User: The target is a pyridoxamine 5'-phosphate oxidase putative domain-containing protein from Gammaproteobacteria.

Target sequence: MECAPGLDKLLSADNLAFIQKGISISVASRDRRLVPSLSRALACVRSEDSTQLRLVLVASQSQDLLRDINAGSAVAVGFTEPSTHRTLQIKGRDARVEPLSNLDREALARSKKAFGHEIGQLGFDDAFNQRFFHAEPHDLVVIAFTPEVVYQQTPGPGAGGVLKPDPSGQAEPGL

Starting minibinder: MSKEELIKKLKKFVEENFGDILTDEQIEKLKEFAEEAVRTGKFNEVLKKYAPHLPPGHGQFPYIVGF

Backbone model:
Amino acid sequence: MECAPGLDKLLSADNLAFIQKGISISVASRDRRLVPSLSRALACVRSEDSTQLRLVLVASQSQDLLRDINAGSAVAVGFTEPSTHRTLQIKGRDARVEPLSNLDREALARSKKAFGHEIGQLGFDDAFNQRFFHAEPHDLVVIAFTPEVVYQQTPGPGAGGVLKPDPSGQAEPGL
Amino acid sequence: MSKEELIKKLKKFVEENFGDILTDEQIEKLKEFAEEAVRTGKFNEVLKKYAPHLPPGHGQFPYIVGF
């Protein structure tokens, strides 16, 4: 008998903070014939029960992706911090489309501010950030999913490696 | 799926997600990046070549479709 694991079983505290901090997010799915679809997300936040990740997307820019999620539920998500190139990829098989809640709206606001600061270090101005986050409120949607695997995709040693869940309070040597 | 089909999907993503953010010239460069990344498979080399033209942190999108 197995309870659904919390996110901390798969994502370290550092990685959980990283994916929620307001960085670049890409989302992909595929249909039953394995034809891919892609969109970007504006924010990521953990669910209130800490079992799922919630991604905020612009629905009108994500139509093929949302169709594929509704039909097949597979999702792959890439998180990249622009200034460092640090990258994680997270996959799941139970993705669902949901309307925004207050949790998601608050995460979007934090992400817009944090992303603006992040890209400002790289020379992107506030006008760029306003365009990047521009969306009508009714055009926003959530994809929620349970992570099943995390990959380190940061360029360099270890790229493409599967990250092991941390055991309760103890670090393990990597394999 | 063929490389041509994947390239078409990546270019559609570029238009739909960045068309209102980037200039037409930047959009064309991002499409060139996607095509070269897929055709060569040399993602790190191609990423370095196109780095000045990429939207911040979105150079990973050709990788994500291979799940």
């Amino acid at each position: 008998m197995e309870c659904a694991p919390g996110l901390d079983k798969l994502l370290s505290a550092d990685n959980l903070a990283f994916i929620q901090k307001g960085i670049s997010i890409s989302v992909a799915s595929r249909d039953r014939r394995l034809v891919p679809s892609l969109s970007r997300a504006l924010a990521c936040v953990r669910s209130e029960d800490s079992t799922q990740l919630r991604l905020v997307l612009v629905a009108s820019q994500s139509q093929d992706l949302l169709r594929d999620i509704n039909a097949g539920s597979a999702v792959a998500v890439g998180f990249t911090e622009p200034s460092t190139h640090r990258t994680l990829q997270i996959k799941g098989r139970d993705a669902r489309v949901e309307p925004l809640s207050n949790l998601d709206r608050e995460a979007l606001a934090r992400s817009k501010k944090a992303f603006g600061h992040e890209i400002g270090q790289l020379g992107f101005d506030d006008a760029f950030n306003q365009r990047f986050f521009h969306a009508e409120p009714h055009d926003l949607v959530v994809i929620a999913f349970t992570p099943e695997v995390v990959y380190q995709q940061t360029p360099g040693p270890g790229a493409g490696g599967v990250l092991k869940p941390d055991p309760s309070g103890q670090a393990e040597p990597g394999l | 799926m063929s490389k041509e089909e994947l390239i078409k999907k990546l270019k559609k993503f570029v238009e739909e997600n960045f068309g209102d953010i980037l200039t037409d010239e930047q959009i064309e460069k991002l499409k060139e990046f996607a095509e070269e990344a897929v055709r060569t498979g040399k993602f790190n080399e191609v990423l370095k070549k196109y780095a000045p033209h990429l939207p911040p942190g979105h150079g990973q999108f050709p990788y994500i479709v291979g799940f």

Expert: All structures and effects on binding here are a model's predictions, plausible estimates rather than measurements.

User: How does the binder fare with p.Leu10Met + p.Phe61Tyr?

Expert: It ranks far lower, so the starting sequence remains the parent. Leu10 rests against target Leu38, which Met10 only grazes. Tyr61 moves closer to Leu38, but binder Lys9 leaves target Val35. The flexible methionine may fit this hydrophobic patch less well, though either swap could be responsible.

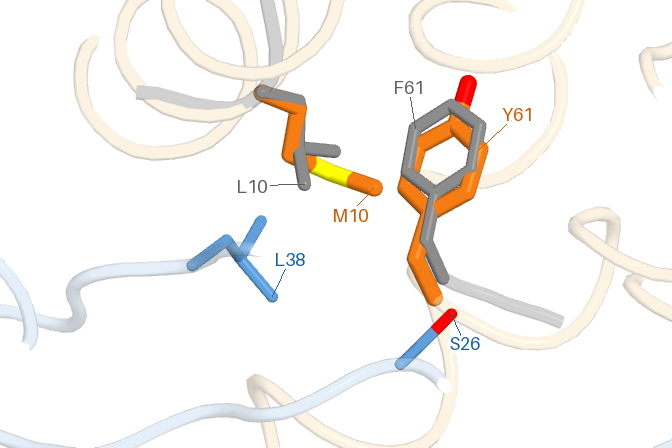
The p.Leu10Met and p.Phe61Tyr swaps near target Ser26 and Leu38, with old side chains gray, new ones orange and target residues blue. Here and below, any dashes link polar atoms that lie close in one sampled model; the text follows the consensus of the predictions, so the two can differ.

User: What about p.Pro56Glu + p.Phe67Trp?

Expert: This mutant is predicted to impair binding severely. Pro56, in a binder loop, nestles among target Pro82, Phe115, Ile119, Phe124 and Phe128, and its backbone hydrogen-bonds to Ser24. Glu56 merely brushes Pro82, probably because a charge suits that oily pocket poorly. Trp67 gains contacts around target Arg30 and Val75, and the pose shifts.

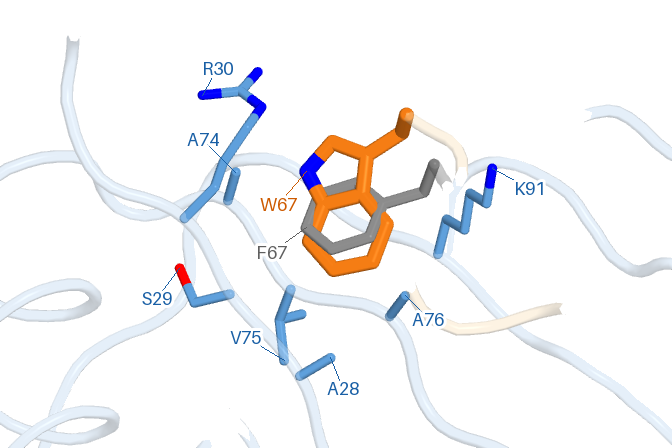
The p.Phe67Trp swap beside target Ser29, Arg30, Val75, Ala76 and Lys91.

User: And p.Glu16Leu + p.Gly57Asn?

Expert: The pair is far inferior by the score. Leu16 removes a likely repulsion from target Asp64 but makes little contact. Asn57 reaches target Ser24 and Phe132, while binder His58 loses Phe132 and binder Asn17 sits less snugly against target Ser39. A side chain in place of glycine may crowd the loop.

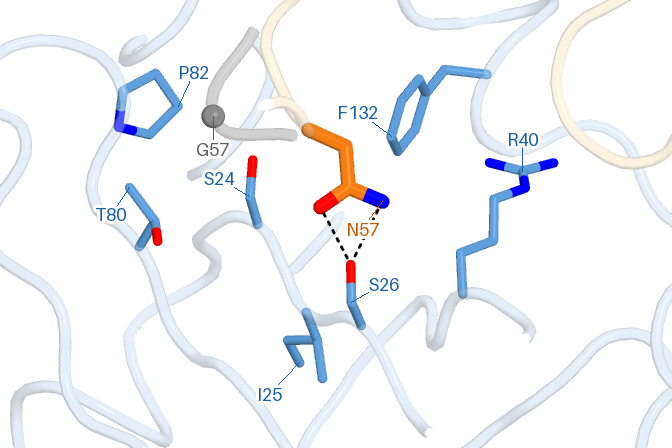
The p.Gly57Asn swap near target Ser24, Thr80, Pro82 and Phe132.

User: What does p.Met1Ile + p.Lys9Leu do?

Expert: It ranks lower. Both old side chains touch target Val35, whereas both new ones reach only Pro36. Binder Leu10 also loses target Leu38, and binder Ile64 loses target Val27. Added hydrophobicity apparently offers little when existing contacts loosen.

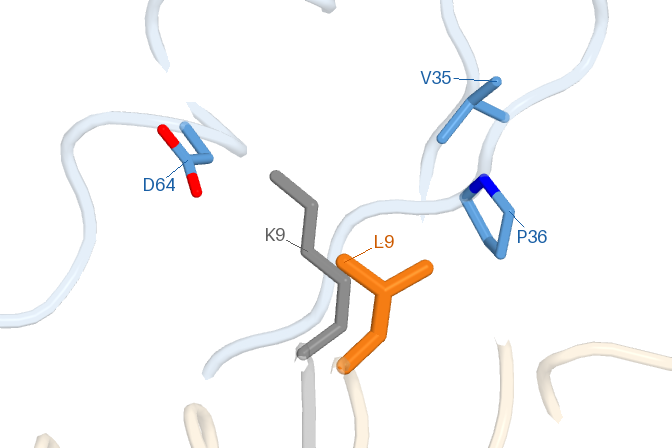
The p.Lys9Leu swap near target Val35, Pro36 and Asp64.

User: How about p.Glu5Ile + p.His58Phe?

Expert: This mutant is predicted to improve binding and becomes the parent sequence. Glu5 has no consistent partner, while Ile5 meets target Val35. Phe58 retains histidine's contacts with target Ser24 and Phe132 and adds Ile25 and Arg40, although binder Pro56 loses target Phe115. The larger, nonpolar ring plausibly fills this site better, but both swaps may contribute.

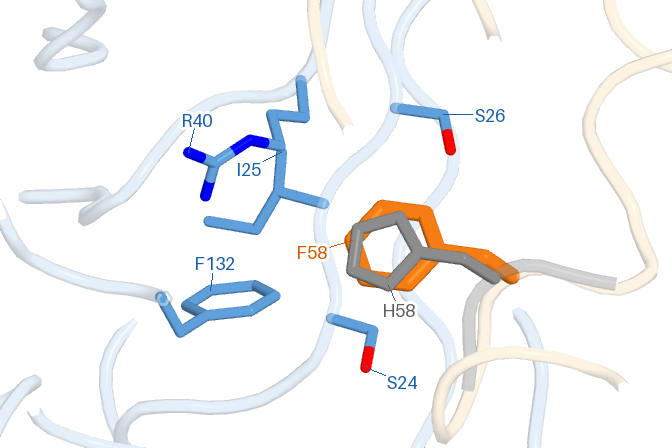
The p.His58Phe swap among target Ser24, Ile25, Arg40 and Phe132.

User: What happens with p.Met1Leu + p.Ala51Ile?

Expert: It is inferior to the new parent sequence. Leu1 touches target Val35 as well as Pro36, but binder Ile5 loses Val35, so one contact seems to replace another. Position 51 has no regular target partner before or after, and the contacts leave the drop largely unexplained.

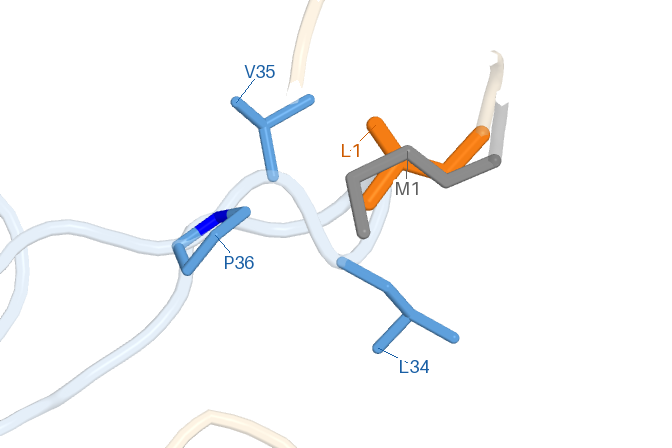
The p.Met1Leu swap beside target Leu34, Val35 and Pro36.

User: And p.Phe13Leu + p.Ala51Asp?

Expert: These swaps are predicted to be very harmful. Phe13, on the binder's first helix, covers target Leu38 and Ser39, while Leu13 reaches only Leu38. Asp51 hydrogen-bonds to target His85, but the pose shifts, breaking binder Lys12's salt bridge to target Asp64 and binder Asn17's backbone bond to target Arg40. The broad ring may help seat the helix.

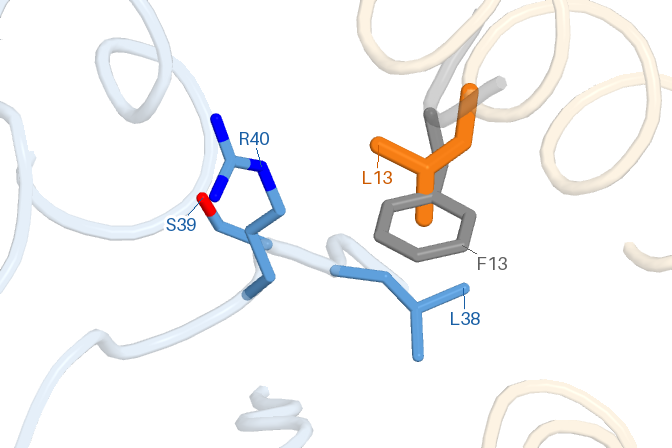
The p.Phe13Leu swap near target Leu38, Ser39 and Arg40.

User: What comes of p.Asn17Thr + p.Ile21Val?

Expert: The mutant ranks lower. Asn17 hydrogen-bonds to target Ser39, Arg40 and Gln61, whereas the shorter Thr17 simply leans on Arg40. Val21 preserves isoleucine's contacts with target Phe128, Arg131 and Phe132, making the lost hydrogen bonds the likelier cause.

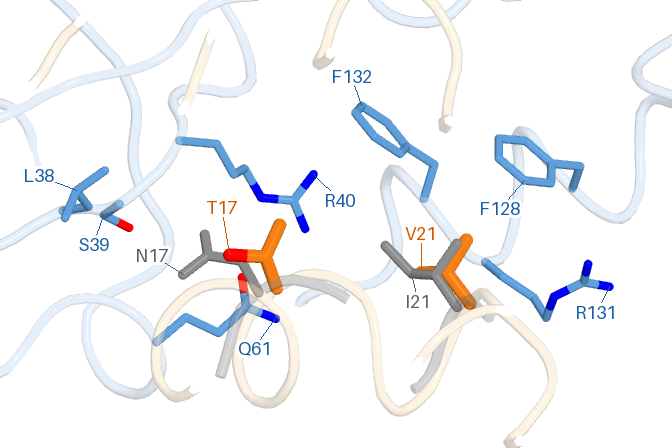
The p.Asn17Thr and p.Ile21Val swaps near target Ser39, Arg40, Gln61, Phe128, Arg131 and Phe132.

User: How does p.Tyr63Arg + p.Phe67Val compare?

Expert: It is superior by the score, and both swaps are carried forward. Arg63 only skims target Gln89 and Gln153, where tyrosine lies against Gln153. Val67 gives up phenylalanine's whole patch, including target Arg30, Val75 and Lys91. The pose shifts and binder Ile64 gains target Gln89. The contacts do not readily explain the improvement, though shedding the rings may let the binder settle differently.

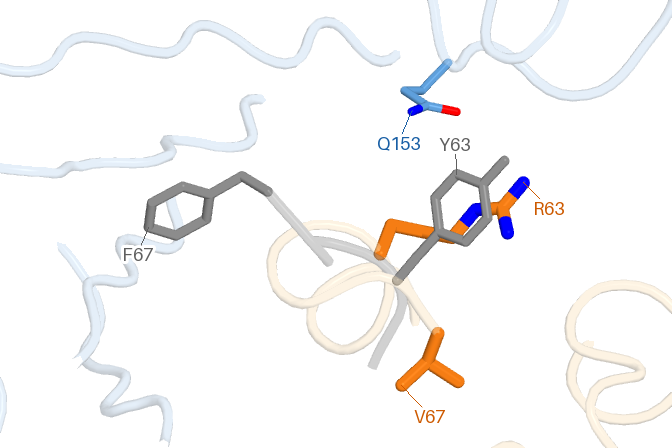
The p.Tyr63Arg and p.Phe67Val swaps with target Gln153, the old binder laid onto the new pose.

User: What about p.Lys9Gln + p.Leu47Phe?

Expert: The pair is predicted to be harmless, with no real gain, so the parent sequence stays. Gln9 keeps target Val35 and trades lysine's salt bridge to target Asp64 for a hydrogen bond to the Pro36 backbone. It also ends a likely repulsion from target Arg67, so these effects may cancel. Phe47 hardly reaches target His85.

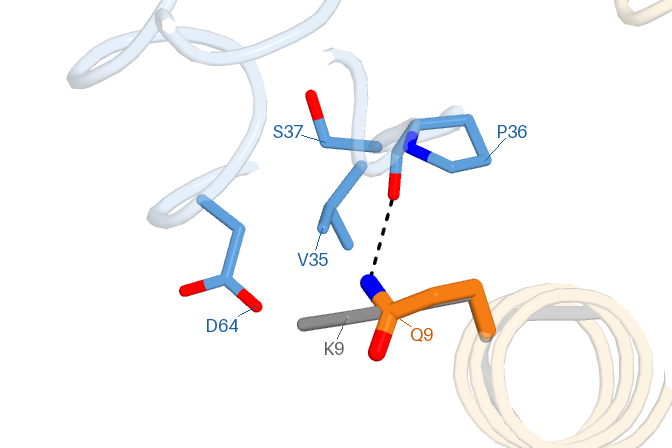
The p.Lys9Gln swap near target Val35, Pro36 and Asp64.

User: And p.Leu47Phe + p.Val67Phe?

Expert: This one ranks lower. Neither position holds a lasting target contact before or after, though binder Phe61 gains target Leu38. Since Phe47 appears in the preceding, neutral mutant, suspicion falls on Phe67, but the contacts offer no mechanism.

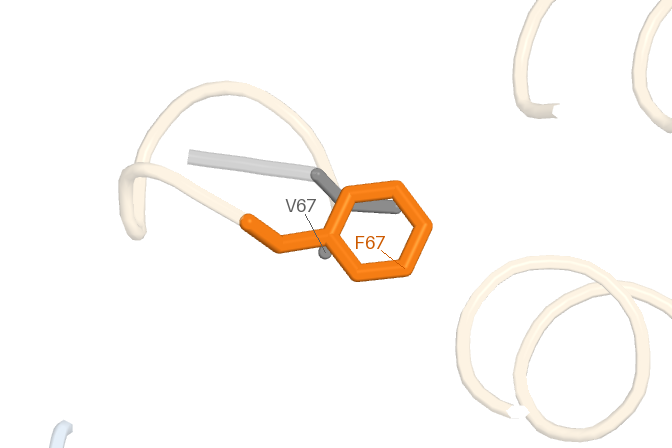
The p.Val67Phe swap, with no target residue close enough to draw.

User: What is the effect of p.Leu10Phe + p.Ile21Asp?

Expert: The ranking is essentially unchanged, and neither swap is kept. Phe10 contacts target Leu38 as leucine does. Asp21 gives up hydrophobic contact with target Phe128 and Phe132 but forms a salt bridge with Arg40, keeping the backbone bond to Arg131. With both aromatic and basic neighbors, this position seems to accept either chemistry.

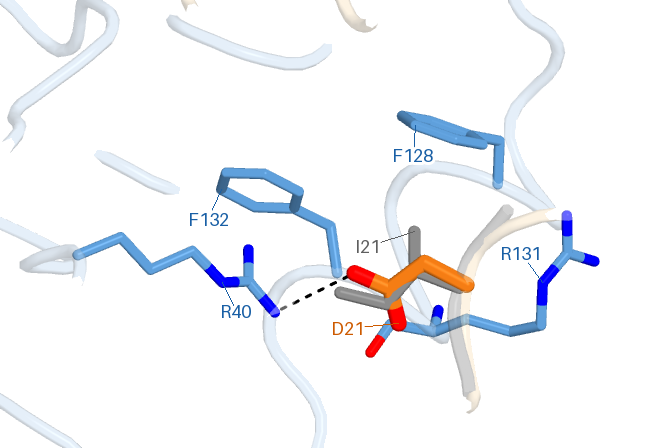
The p.Ile21Asp swap among target Arg40, Phe128, Arg131 and Phe132.

User: How about p.Met1Arg + p.Val65Pro?

Expert: Binding is predicted to be sharply impaired. Arg1 abandons methionine's contacts with target Val35 and Pro36, and Pro65 loses valine's with Pro36 and Leu38. The pose shifts, separating binder Phe58 from target Phe132 and binder Ile64 from target Ser26. Proline may distort the binder's fourth helix, and arginine is a poor match for the nonpolar patch.

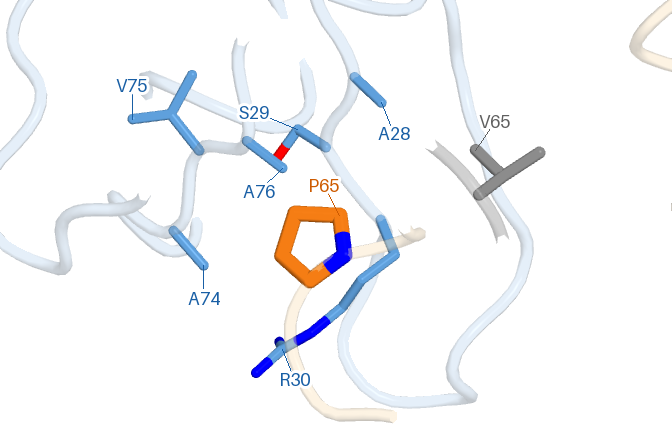
The p.Val65Pro swap near target Ala28, Arg30 and Ala76, the old binder laid onto the new pose.

User: What does p.Arg63Lys + p.Ile64Leu do?

Expert: It ranks higher and becomes the parent sequence. Lys63, like arginine, has only glancing contact with target Gln89. Leu64 retains target Ser26, Val27, Ala28 and Gln89, and exchanges Leu38 for Ala76 and Val77, while binder Phe61 takes up Leu38. Leucine branches farther from the backbone, which may suit these target strands, though its effect is not isolated.

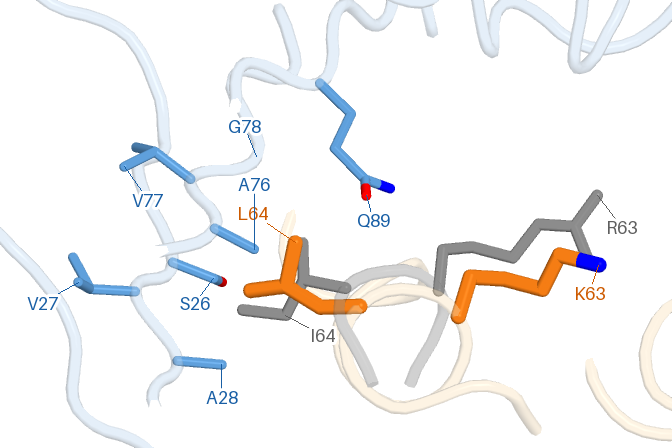
The p.Arg63Lys and p.Ile64Leu swaps near target Ser26, Ala28, Ala76, Val77 and Gln89.

User: And p.Phe13Val + p.Pro56Glu?

Expert: The mutant is far inferior by the score. Val13 keeps target Leu38 but loses Ser39. Glu56 touches target Leu122 instead of proline's pocket and loses the backbone bond to Ser24, while binder Phe58 slips off target Ser24 and Ile25. Both positions figure in earlier large drops, so both swaps are suspect.

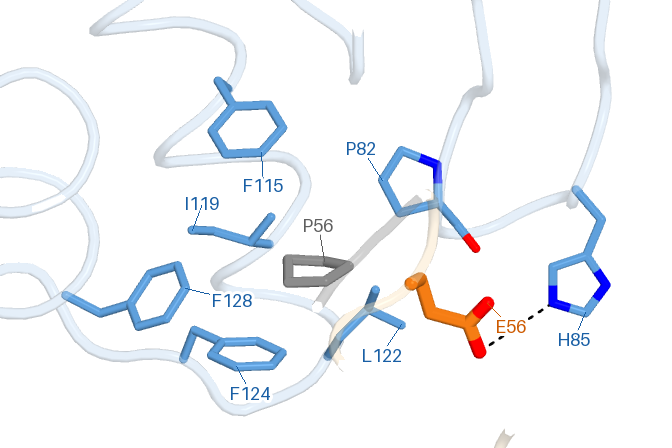
The p.Pro56Glu swap near target Pro82, Ile119, Leu122, Phe124 and Phe128.

User: What about p.Asn17His + p.Leu64Val?

Expert: These are predicted to be harmful. His17 still hydrogen-bonds to target Ser39, Arg40 and Gln61, though its bonding to Arg40 changes. The shorter Val64 loses target Val27, Ala76 and Gln89, suggesting an underfilled site. Binder Pro56 also loses target Pro82 and its bond to Ser24.

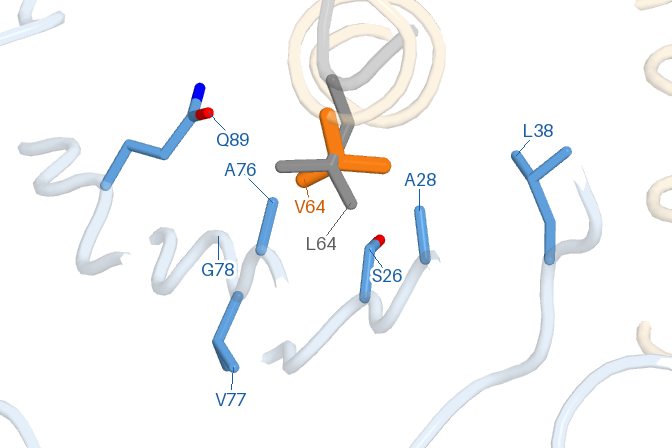
The p.Leu64Val swap near target Ser26, Ala28, Ala76, Val77 and Gln89.

User: How does p.Phe13Leu + p.Phe58Tyr fare?

Expert: It ranks much lower. Tyr58 keeps phenylalanine's contacts and adds a hydrogen bond to the backbone of target Ile25. Leu13 exchanges target Ser39 for Ser37, binder Leu10 loses target Leu38, and binder Asn17 loses its bond to target Gln61. The disturbed first helix points toward Leu13, without clearing Tyr58.

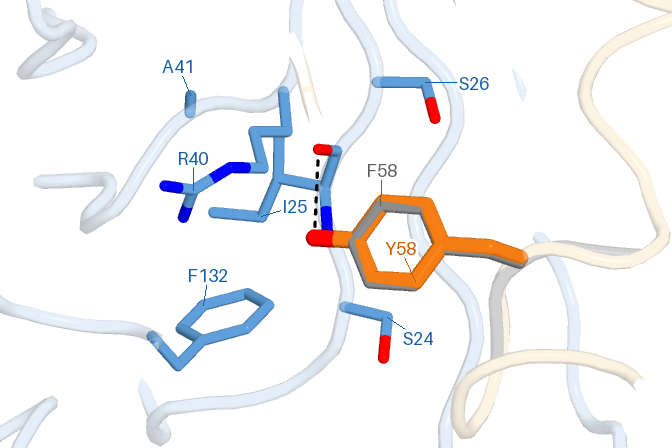
The p.Phe58Tyr swap among target Ser24, Ile25, Arg40 and Phe132.

User: Which design is best overall?

Expert: The one carrying p.Glu5Ile + p.His58Phe + p.Tyr63Lys + p.Ile64Leu + p.Phe67Val. It ranks far above the start, with a confidently predicted interface.

Final sequence: MSKEILIKKLKKFVEENFGDILTDEQIEKLKEFAEEAVRTGKFNEVLKKYAPHLPPGFGQFPKLVGV

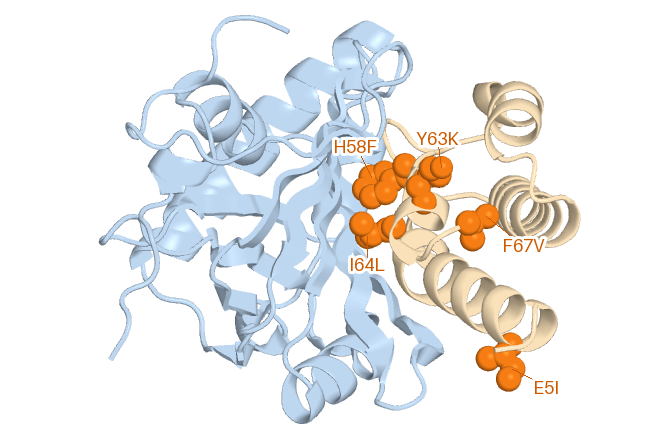
The final complex, with the target pale blue, the binder pale orange and side chains that differ from the start as orange spheres.

User: What does this target want from a binder?

Expert: The predictions favor well-fitted nonpolar side chains around a polar anchor, although paired swaps make individual credit uncertain. On the binder's first helix, they favor Phe13 over target Leu38 and Ser39, supported by leucine or phenylalanine at position 10, and Asn17 hydrogen-bonding to target Ser39, Arg40 and Gln61. In the binder's loop, Pro56 suits the pocket lined by target Ile119, Phe124 and Phe128, and Phe58 fits between target Ile25, Arg40 and Phe132. On the fourth helix, Leu64 covers the target strands around Ala28 and Val77, while Val65 meets target Pro36 and Leu38.

Binder positions 9 and 21 appear to tolerate polar alternatives that find a partner. The predictions discourage shrinking Phe13, shortening Asn17 or Leu64, and placing glutamate at 56, proline at 65 or a bulky ring at 67. Extra contacts alone are no reliable guide, since several lower-ranking mutants gain some while loosening these central ones.